# Side-chain replacements in a minibinder against a bacterial DUF503 protein

The target is a DUF503 domain-containing protein from bacteria.

Target sequence: MVVGIARYELVLHAPQNLKEKRGIVRKILGRCRERFPISAAEVGCHDLWQRASIGVAVVVADEAEADSVFARIEEEIDRIGLAEVCDRETEFVHL

Starting binder sequence: SKDTEKVKGSPEFDKALREVVATFLDGIAEGKSPDEIREETMKKIKEERKKVEGKFTKKQLDIFEALHKEVLIKTMKEFFSEEDYKRSKKEVLS

Computed backbone of the complex, before any changes:
Amino acid sequence: MVVGIARYELVLHAPQNLKEKRGIVRKILGRCRERFPISAAEVGCHDLWQRASIGVAVVVADEAEADSVFARIEEEIDRIGLAEVCDRETEFVHL
Amino acid sequence: SKDTEKVKGSPEFDKALREVVATFLDGIAEGKSPDEIREETMKKIKEERKKVEGKFTKKQLDIFEALHKEVLIKTMKEFFSEEDYKRSKKEVLS
Repeated sequence: MVVGIARYELVLHAPQNLKEKRGIVRKILGRCRERFPISAAEVGCHDLWQRASIGVAVVVADEAEADSVFARIEEEIDRIGLAEVCDRETEFVHL
Repeated sequence: SKDTEKVKGSPEFDKALREVVATFLDGIAEGKSPDEIREETMKKIKEERKKVEGKFTKKQLDIFEALHKEVLIKTMKEFFSEEDYKRSKKEVLS
């Protein structure tokens, strides 16, 4: 059993203010929570219009399964079309 | 150890772990300070330990709590600043 932990650094497409940025992030988090068995939150860059850092955690059987979920999340973010994932950092807790 | 494997193989452990991780990330989303997040997540770990007291020996409960603290420390490393992480880790281990 593994807890997979990921942080995604996002560049957002042209929000005009923090309110619009927060709407984009809310949509991304909502879509990811709906489609994947994860916990997710905005975890950094709160004061920046064009950046967001989001955190994800998943409980899965092994690292390969966690990495598969993280890759599918990245694909889902790309499909939304409101942000680009510019970095993904992962950590695993083996139990 | 056989105690560790019994704890990790239990549905009670998996359920508690999901609650602990959710508590941490909810604290981040709500804009709570690192200290508040650590305190609330530690409180959740102890609450989950108490829920399963009738199902495990004392040694197994100590392992249960230690494994959840390990997850908390690794999660804090990913989400906190270096300074907040080092302070928070010290508090969890104390």

Every structure and binding outcome here is computed, and none comes from a measurement.

## Phenylalanine 13 to tyrosine

Problem: Briefly, what does phenylalanine 13 to tyrosine, in the binder's second helix, do to binding?

Solution: It impairs predicted binding. Phe13 rests against the target's terminal residues, Met1 and Leu95, whereas the tyrosine candidate cannot be placed reliably. The added hydroxyl may be unwelcome between these greasy side chains. The starting design remains the running best.

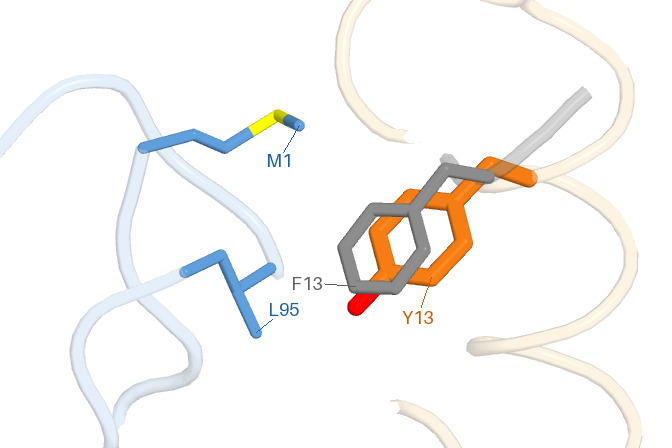
Phenylalanine 13 to tyrosine, with the old side chain in gray, the new one in orange, and target Met1 and Leu95 in blue. Only one of the repeated predictions is pictured each time, with dashes for its possible hydrogen bonds; a bond that most other predictions lack is treated as absent in the text.

## Phenylalanine 13 to histidine

Problem: Does phenylalanine 13 to histidine improve complementarity with the target?

Solution: No, modelled binding worsens. His13 loses target Met1 and only grazes Leu95. Binder Leu17 now reaches Leu95, and binder Glu78 forms a salt bridge with target Arg7, but these apparently cannot make up for a smaller, more polar ring. Phe13 stays.

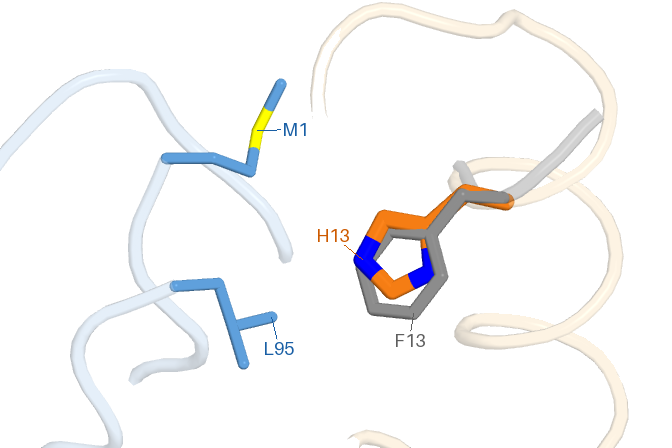
Phenylalanine 13 to histidine, beside target Met1 and Leu95.

## Leucine 25 to histidine

Problem: Does leucine 25 to histidine bring stronger binding than that of the running best?

Solution: No, predicted binding weakens greatly. Leu25, in the second helix, lies against Ser39 on a target strand. Histidine yields no trustworthy complex, perhaps because its ring nitrogens would be buried without hydrogen-bond partners. The replacement is dropped.

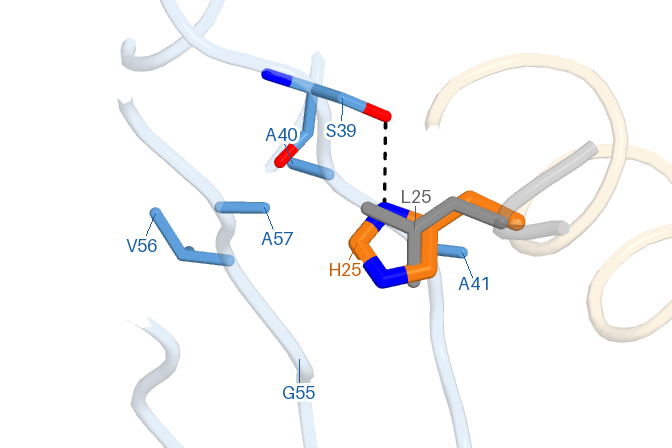
Leucine 25 to histidine, with target Ser39 to Ala41 and Gly55 to Ala57.

## Valine 71 to isoleucine

Problem: Please check this candidate: does valine 71 to isoleucine make a better binder than the running best?

Solution: No, it is predicted to be a poorer binder. From the fourth helix, Val71 touches target Val3, Val93 and Leu95. Isoleucine keeps Val93 and Leu95 but loses Val3, which suggests that its shape fits less well despite similar chemistry. Val71 is retained.

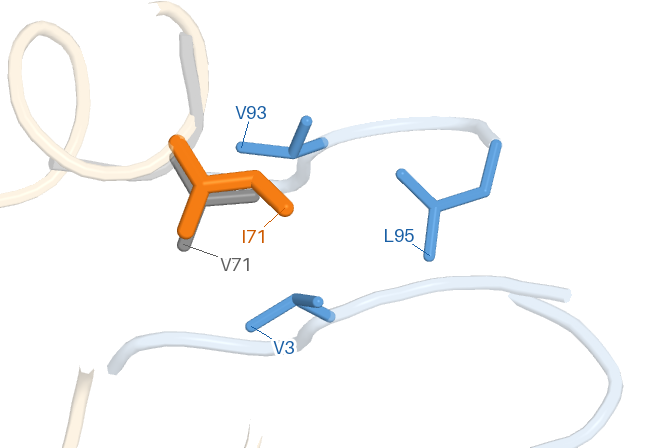
Valine 71 to isoleucine, among target Val3, Val93 and Leu95.

## Lysine 8 to tyrosine

Problem: Say plainly whether lysine 8 to tyrosine helps or harms binding.

Solution: It harms computed binding. Lys8, in the first helix, leans on target Leu95 and hydrogen-bonds to its backbone. Tyrosine does the same, touches target Met1, and adds hydrogen bonds to the backbone of Met1 and Val2. These richer contacts do not explain the decline. Lys8 stays.

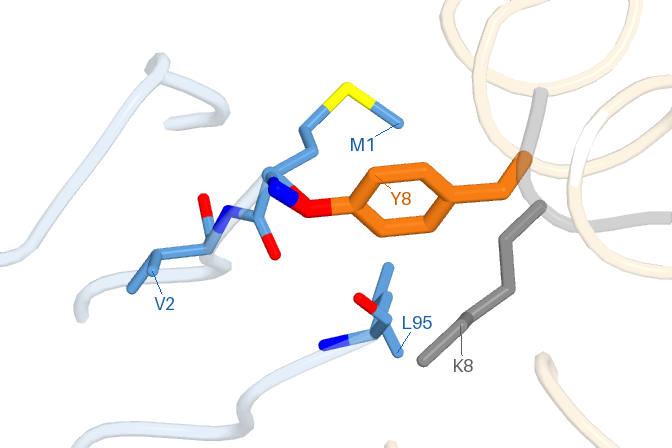
Lysine 8 to tyrosine, near target Met1, Val2 and Leu95.

## Glutamate 70 to lysine

Problem: Is the glutamate 70 to lysine candidate expected to keep, gain or lose binding?

Solution: It is expected to gain binding. Both side chains reach from the fourth helix to target Val93, but lysine also hydrogen-bonds to the backbone of target His94. Its amino group can donate to a backbone carbonyl, as a carboxylate cannot, which plausibly explains the gain. Lys70 is carried forward in the new running best.

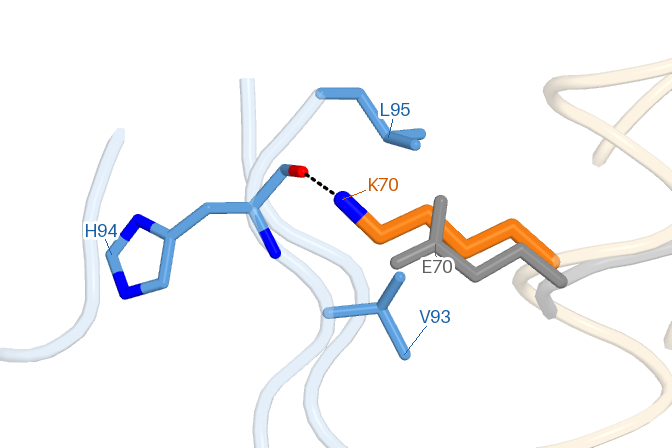
Glutamate 70 to lysine, alongside target Val93, His94 and Leu95.

## Leucine 17 to phenylalanine

Problem: In brief, how does leucine 17 to phenylalanine affect binding?

Solution: It impairs modelled binding. Like leucine, the ring at this second-helix position meets target Val3 and Val59. However, binder Leu67 loses target Leu95, and binder Val71 loses target Val3 and Val93. The extra bulk may nudge the fourth helix away. Leu17 is kept.

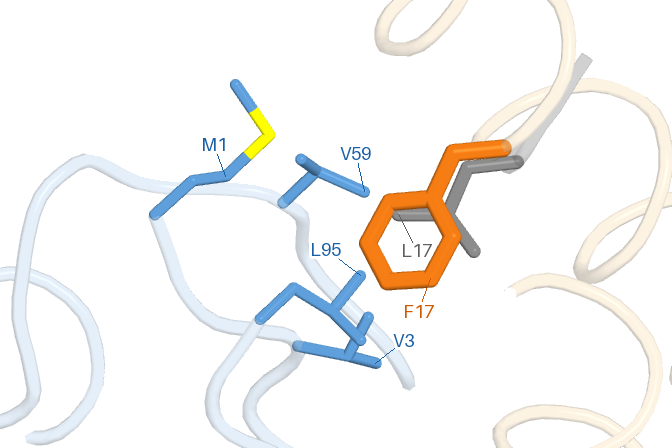
Leucine 17 to phenylalanine, with target Met1, Val3, Val59 and Leu95.

## Phenylalanine 79 to glutamine

Problem: Does phenylalanine 79 to glutamine improve the fit at the interface?

Solution: No, predicted binding worsens sharply. Phe79, in the fourth helix, covers target Ile5, Arg7, Val43 and Gly55, while glutamine merely brushes Arg7 and Val43. Binder Glu78 also comes against the like-charged target Glu91. Glycine leaves room on a sheet's surface, and a broad nonpolar ring probably fills it much better than a flexible amide. Phe79 stays.

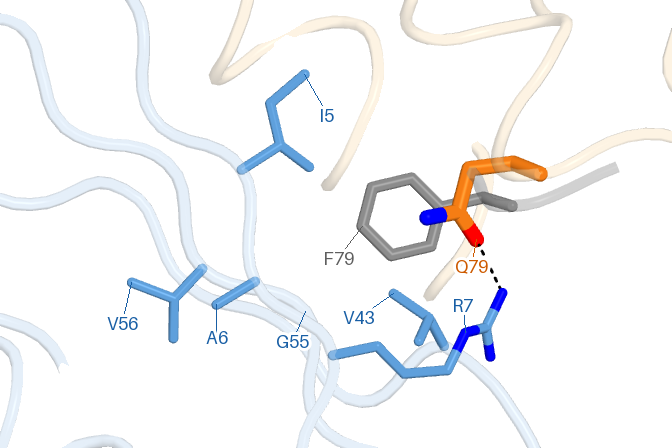
Phenylalanine 79 to glutamine, with target residues including Ile5, Arg7, Val43 and Gly55.

## Valine 21 to isoleucine

Problem: Does valine 21 to isoleucine give stronger binding than the running best has?

Solution: Yes, much stronger binding is predicted. Val21, in the second helix, hardly reaches target Val3, Ser39 and Ala57, whereas isoleucine settles against Val3. Binder Asp14, Leu25 and Ile28 gain contact with target Met1, Ala57 and Ala41, respectively, while binder Leu25, Leu67 and Val71 lose target Ala40, Leu95 and Val93. The added carbon seems to fill a gap and reseat the helix. Ile21 joins Lys70 in the running best.

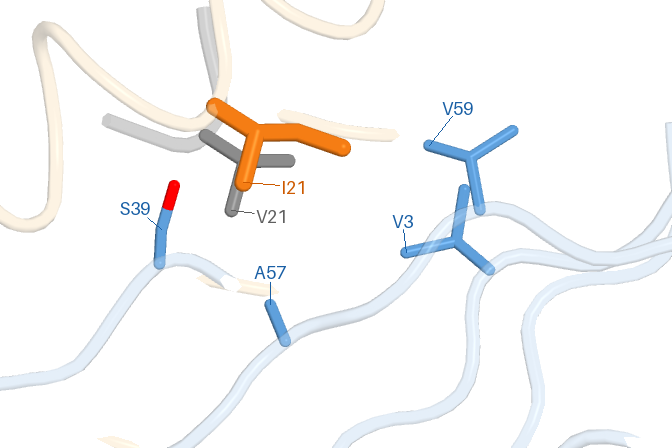
Valine 21 to isoleucine, facing target Val3, Ser39, Ala57 and Val59.

## Leucine 25 to isoleucine

Problem: Could you check whether leucine 25 to isoleucine improves on the running best?

Solution: No, the two are on par in predicted binding. Isoleucine keeps leucine's contacts with target Ser39 and Ala57 and adds Ala40 and Ala41. Binder Ala29 also reaches Ala41, but binder Lys70 slips off target Val93. With size and greasiness unchanged, the gains and the loss may cancel. The replacement is not carried forward.

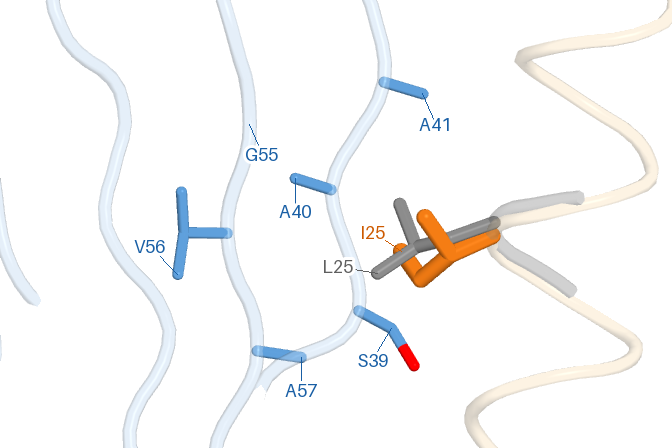
Leucine 25 to isoleucine, over target Ser39 to Ala41 and Gly55 to Ala57.

## Aspartate 14 to phenylalanine

Problem: Put plainly, does aspartate 14 to phenylalanine help or harm?

Solution: It harms predicted binding. Asp14, in the second helix, touches target Met1. Phenylalanine extends that contact to target Val59, but binder Arg18 loses its hydrogen bond to the Val59 backbone. The ring may crowd its neighbour, costing more than the added packing returns. Asp14 remains.

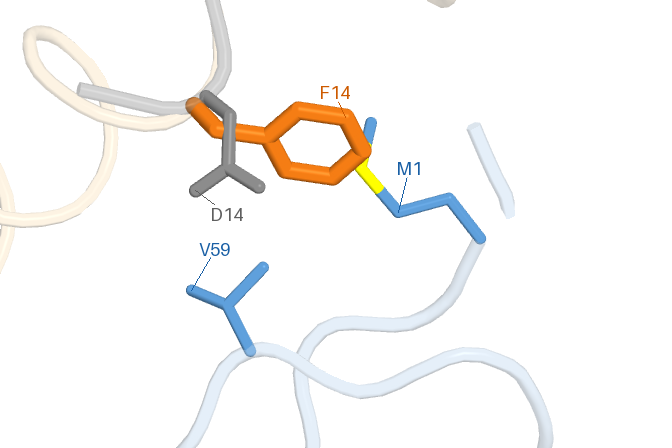
Aspartate 14 to phenylalanine, next to target Met1 and Val59.

## Leucine 25 to phenylalanine

Problem: Should we expect leucine 25 to phenylalanine to keep, gain or lose binding?

Solution: A gain is predicted. Phenylalanine retains target Ser39 and Ala57 and spreads onto Ala40, Gly55 and Val56, although binder Asp14 parts from target Met1. This patch is rich in small residues, so it probably offers a shallow surface on which a flat ring can lie. The running best now carries Phe25 with Ile21 and Lys70.

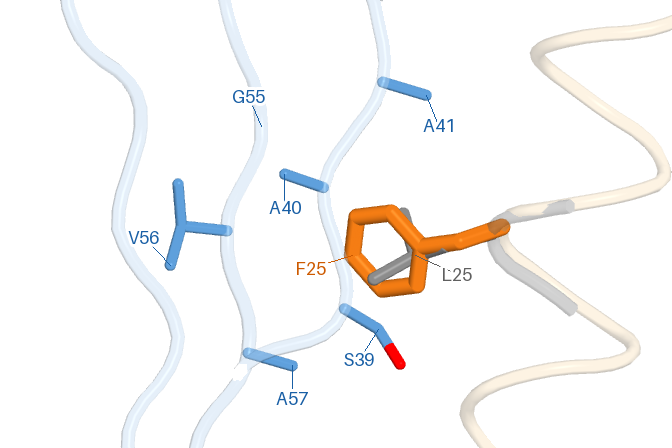
Leucine 25 to phenylalanine, with target Ser39 to Ala41 and Gly55 to Ala57.

## Lysine 70 to arginine

Problem: In short, what is the effect of lysine 70 to arginine on binding?

Solution: Essentially none is predicted. Arginine gives up lysine's contact with target Val93 but preserves the hydrogen bond to the His94 backbone. A long, positively charged donor appears to matter more here than its exact shape. Lys70 is retained.

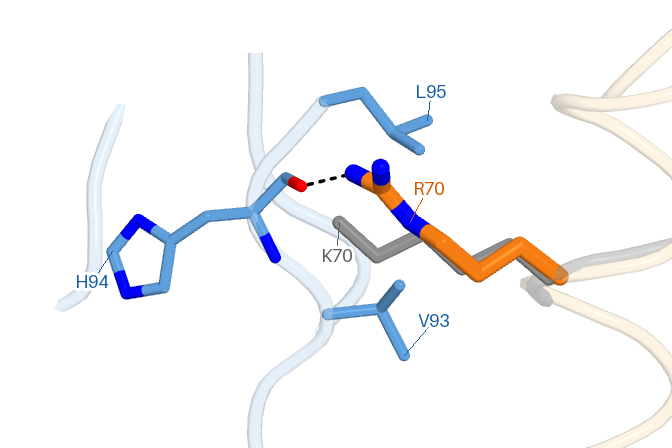
Lysine 70 to arginine, beside target Val93, His94 and Leu95.

## Valine 71 to tyrosine

Problem: Does valine 71 to tyrosine make the interface more complementary?

Solution: No, computed binding is about the same. Tyrosine keeps target Val3 and loses Leu95, which binder Leu17 picks up, possibly in compensation. Isoleucine, tried in the starting design, loses Val3 and fares worse, so reaching Val3 may count for more than size. Val71 stays.

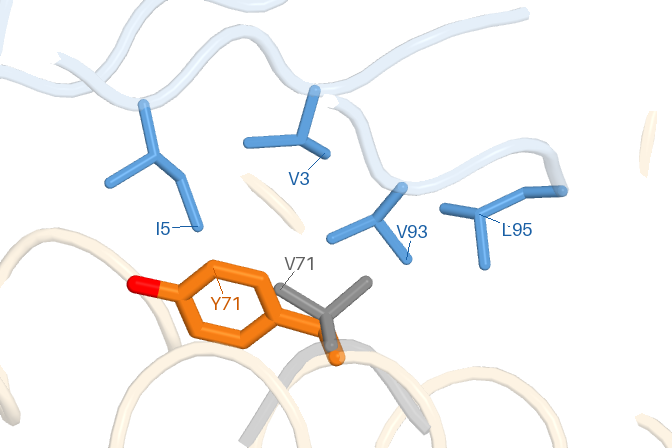
Valine 71 to tyrosine, near target Val3, Ile5, Val93 and Leu95.

## Leucine 17 to tyrosine

Problem: Does leucine 17 to tyrosine strengthen binding relative to the running best?

Solution: No, modelled binding is far weaker. Tyrosine leaves the target's strand residues Val3 and Val59 for the terminal Met1 and Leu95. New contacts from binder Asp14 to target Met1 and binder Val71 to target Val93 do not rescue it. Both aromatic replacements fare poorly, suggesting a site sized for leucine, where a hydroxyl adds a further penalty. Leu17 remains.

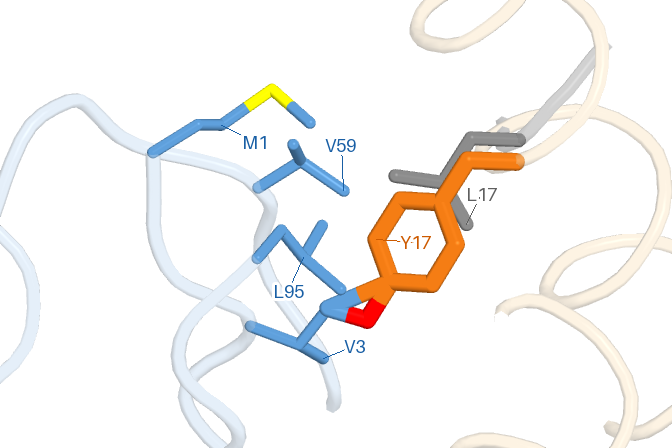
Leucine 17 to tyrosine, among target Met1, Val3, Val59 and Leu95.

## Lysine 8 to methionine

Problem: Please compare lysine 8 to methionine with the running best: is it the better binder?

Solution: No, they are predicted to be on par. Methionine still lies against target Leu95 but cannot make lysine's hydrogen bond to its backbone. That bond may contribute little, perhaps because water can replace it. The running best is unchanged.

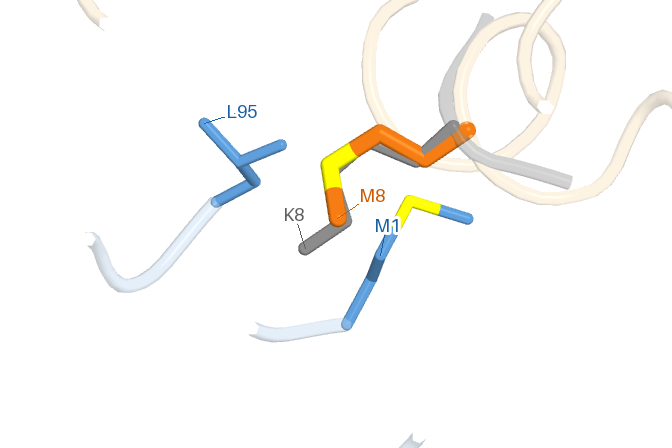
Lysine 8 to methionine, with target Met1 and Leu95.

## Arginine 18 to lysine

Problem: State simply whether arginine 18 to lysine helps or harms binding.

Solution: Neither, according to the prediction. In the running best, Arg18 of the second helix rests on target Val59 without its earlier hydrogen bond, and lysine makes the same contact. Either hydrocarbon stem seems adequate, and the charge is conserved. Arg18 is kept.

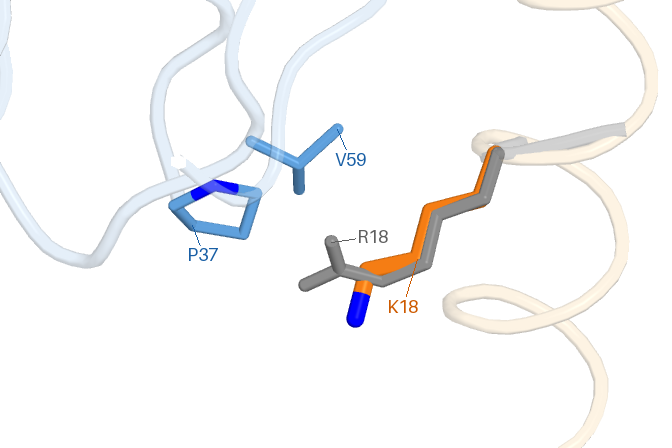
Arginine 18 to lysine, near target Pro37 and Val59.

## Lysine 8 to valine

Problem: Is the lysine 8 to valine candidate likely to keep, gain or lose binding?

Solution: It is expected to keep it. Valine forgoes the hydrogen bond to target Leu95 but still touches that residue and adds Met1. As with methionine, the bond looks dispensable. The running best keeps Lys8.

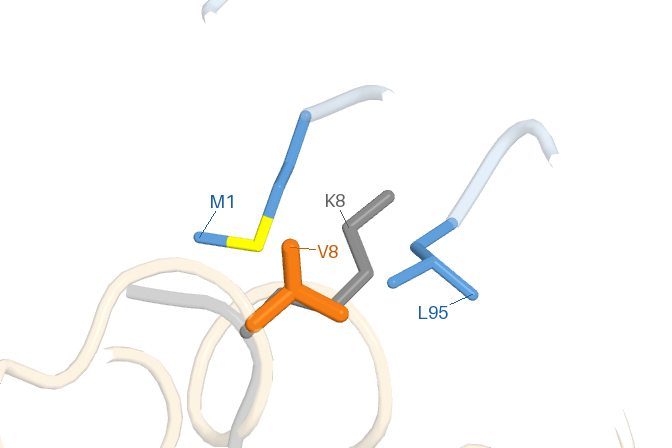
Lysine 8 to valine, beside target Met1 and Leu95.

## Phenylalanine 25 to glutamine

Problem: Briefly, what does phenylalanine 25 to glutamine mean for binding?

Solution: It severely impairs predicted binding. Phe25 spans target Ser39, Ala40, Gly55, Val56 and Ala57, while the glutamine candidate finds no dependable placement. Together with the histidine result, this suggests that the patch needs nonpolar cover. Phe25 stays.

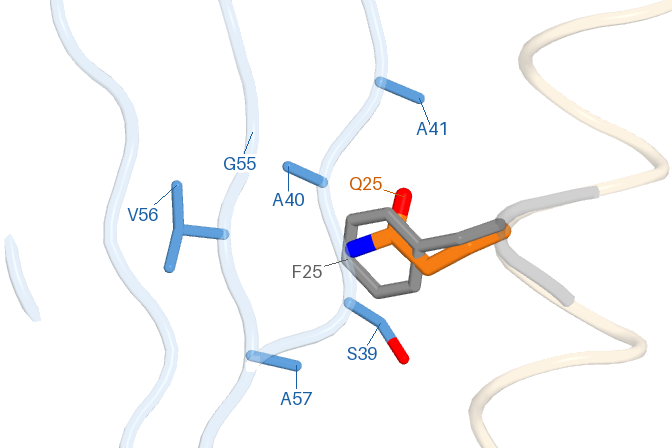
Phenylalanine 25 to glutamine, over target Ser39 to Ala41 and Gly55 to Ala57.

## The overall best design

The top-ranked candidate combines valine 21 to isoleucine, leucine 25 to phenylalanine and glutamate 70 to lysine. Its interface is modelled with confidence, and its predicted binding is far better than that of the starting design.

Final binder sequence: SKDTEKVKGSPEFDKALREVIATFFDGIAEGKSPDEIREETMKKIKEERKKVEGKFTKKQLDIFEALHKKVLIKTMKEFFSEEDYKRSKKEVLS

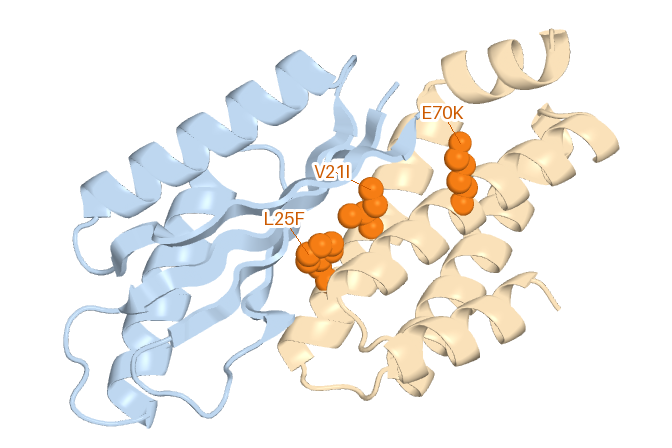
The whole final complex, with the target in pale blue, the binder in pale orange, and binder Ile21, Phe25 and Lys70 as orange spheres.

## What this target wants from a binder

The predictions favor nonpolar side chains of well-matched size, presented to the target's strands by the binder's second and fourth helices. Around target Val3, they prefer leucine at binder position 17 and isoleucine at 21, with valine or tyrosine at 71. They favor phenylalanine at 25 over the patch around target Ser39 and Ala57, at 79 over target Ile5, Val43 and Gly55, and at 13 against target Met1 and Leu95.

At binder position 70, they favor lysine or arginine, either of which can donate a hydrogen bond to the backbone of target His94. There is also latitude at position 8, which accepts lysine, methionine or valine, and at 18, which accepts arginine or lysine.

The predictions weigh most heavily against polar side chains at 25, glutamine at 79 and tyrosine at 17. They also disfavor phenylalanine at 14 or 17, tyrosine or histidine at 13, tyrosine at 8 and isoleucine at 71. Extra contacts alone do not ensure better predicted binding, so each replacement is best judged together with its effect on the rest of the interface.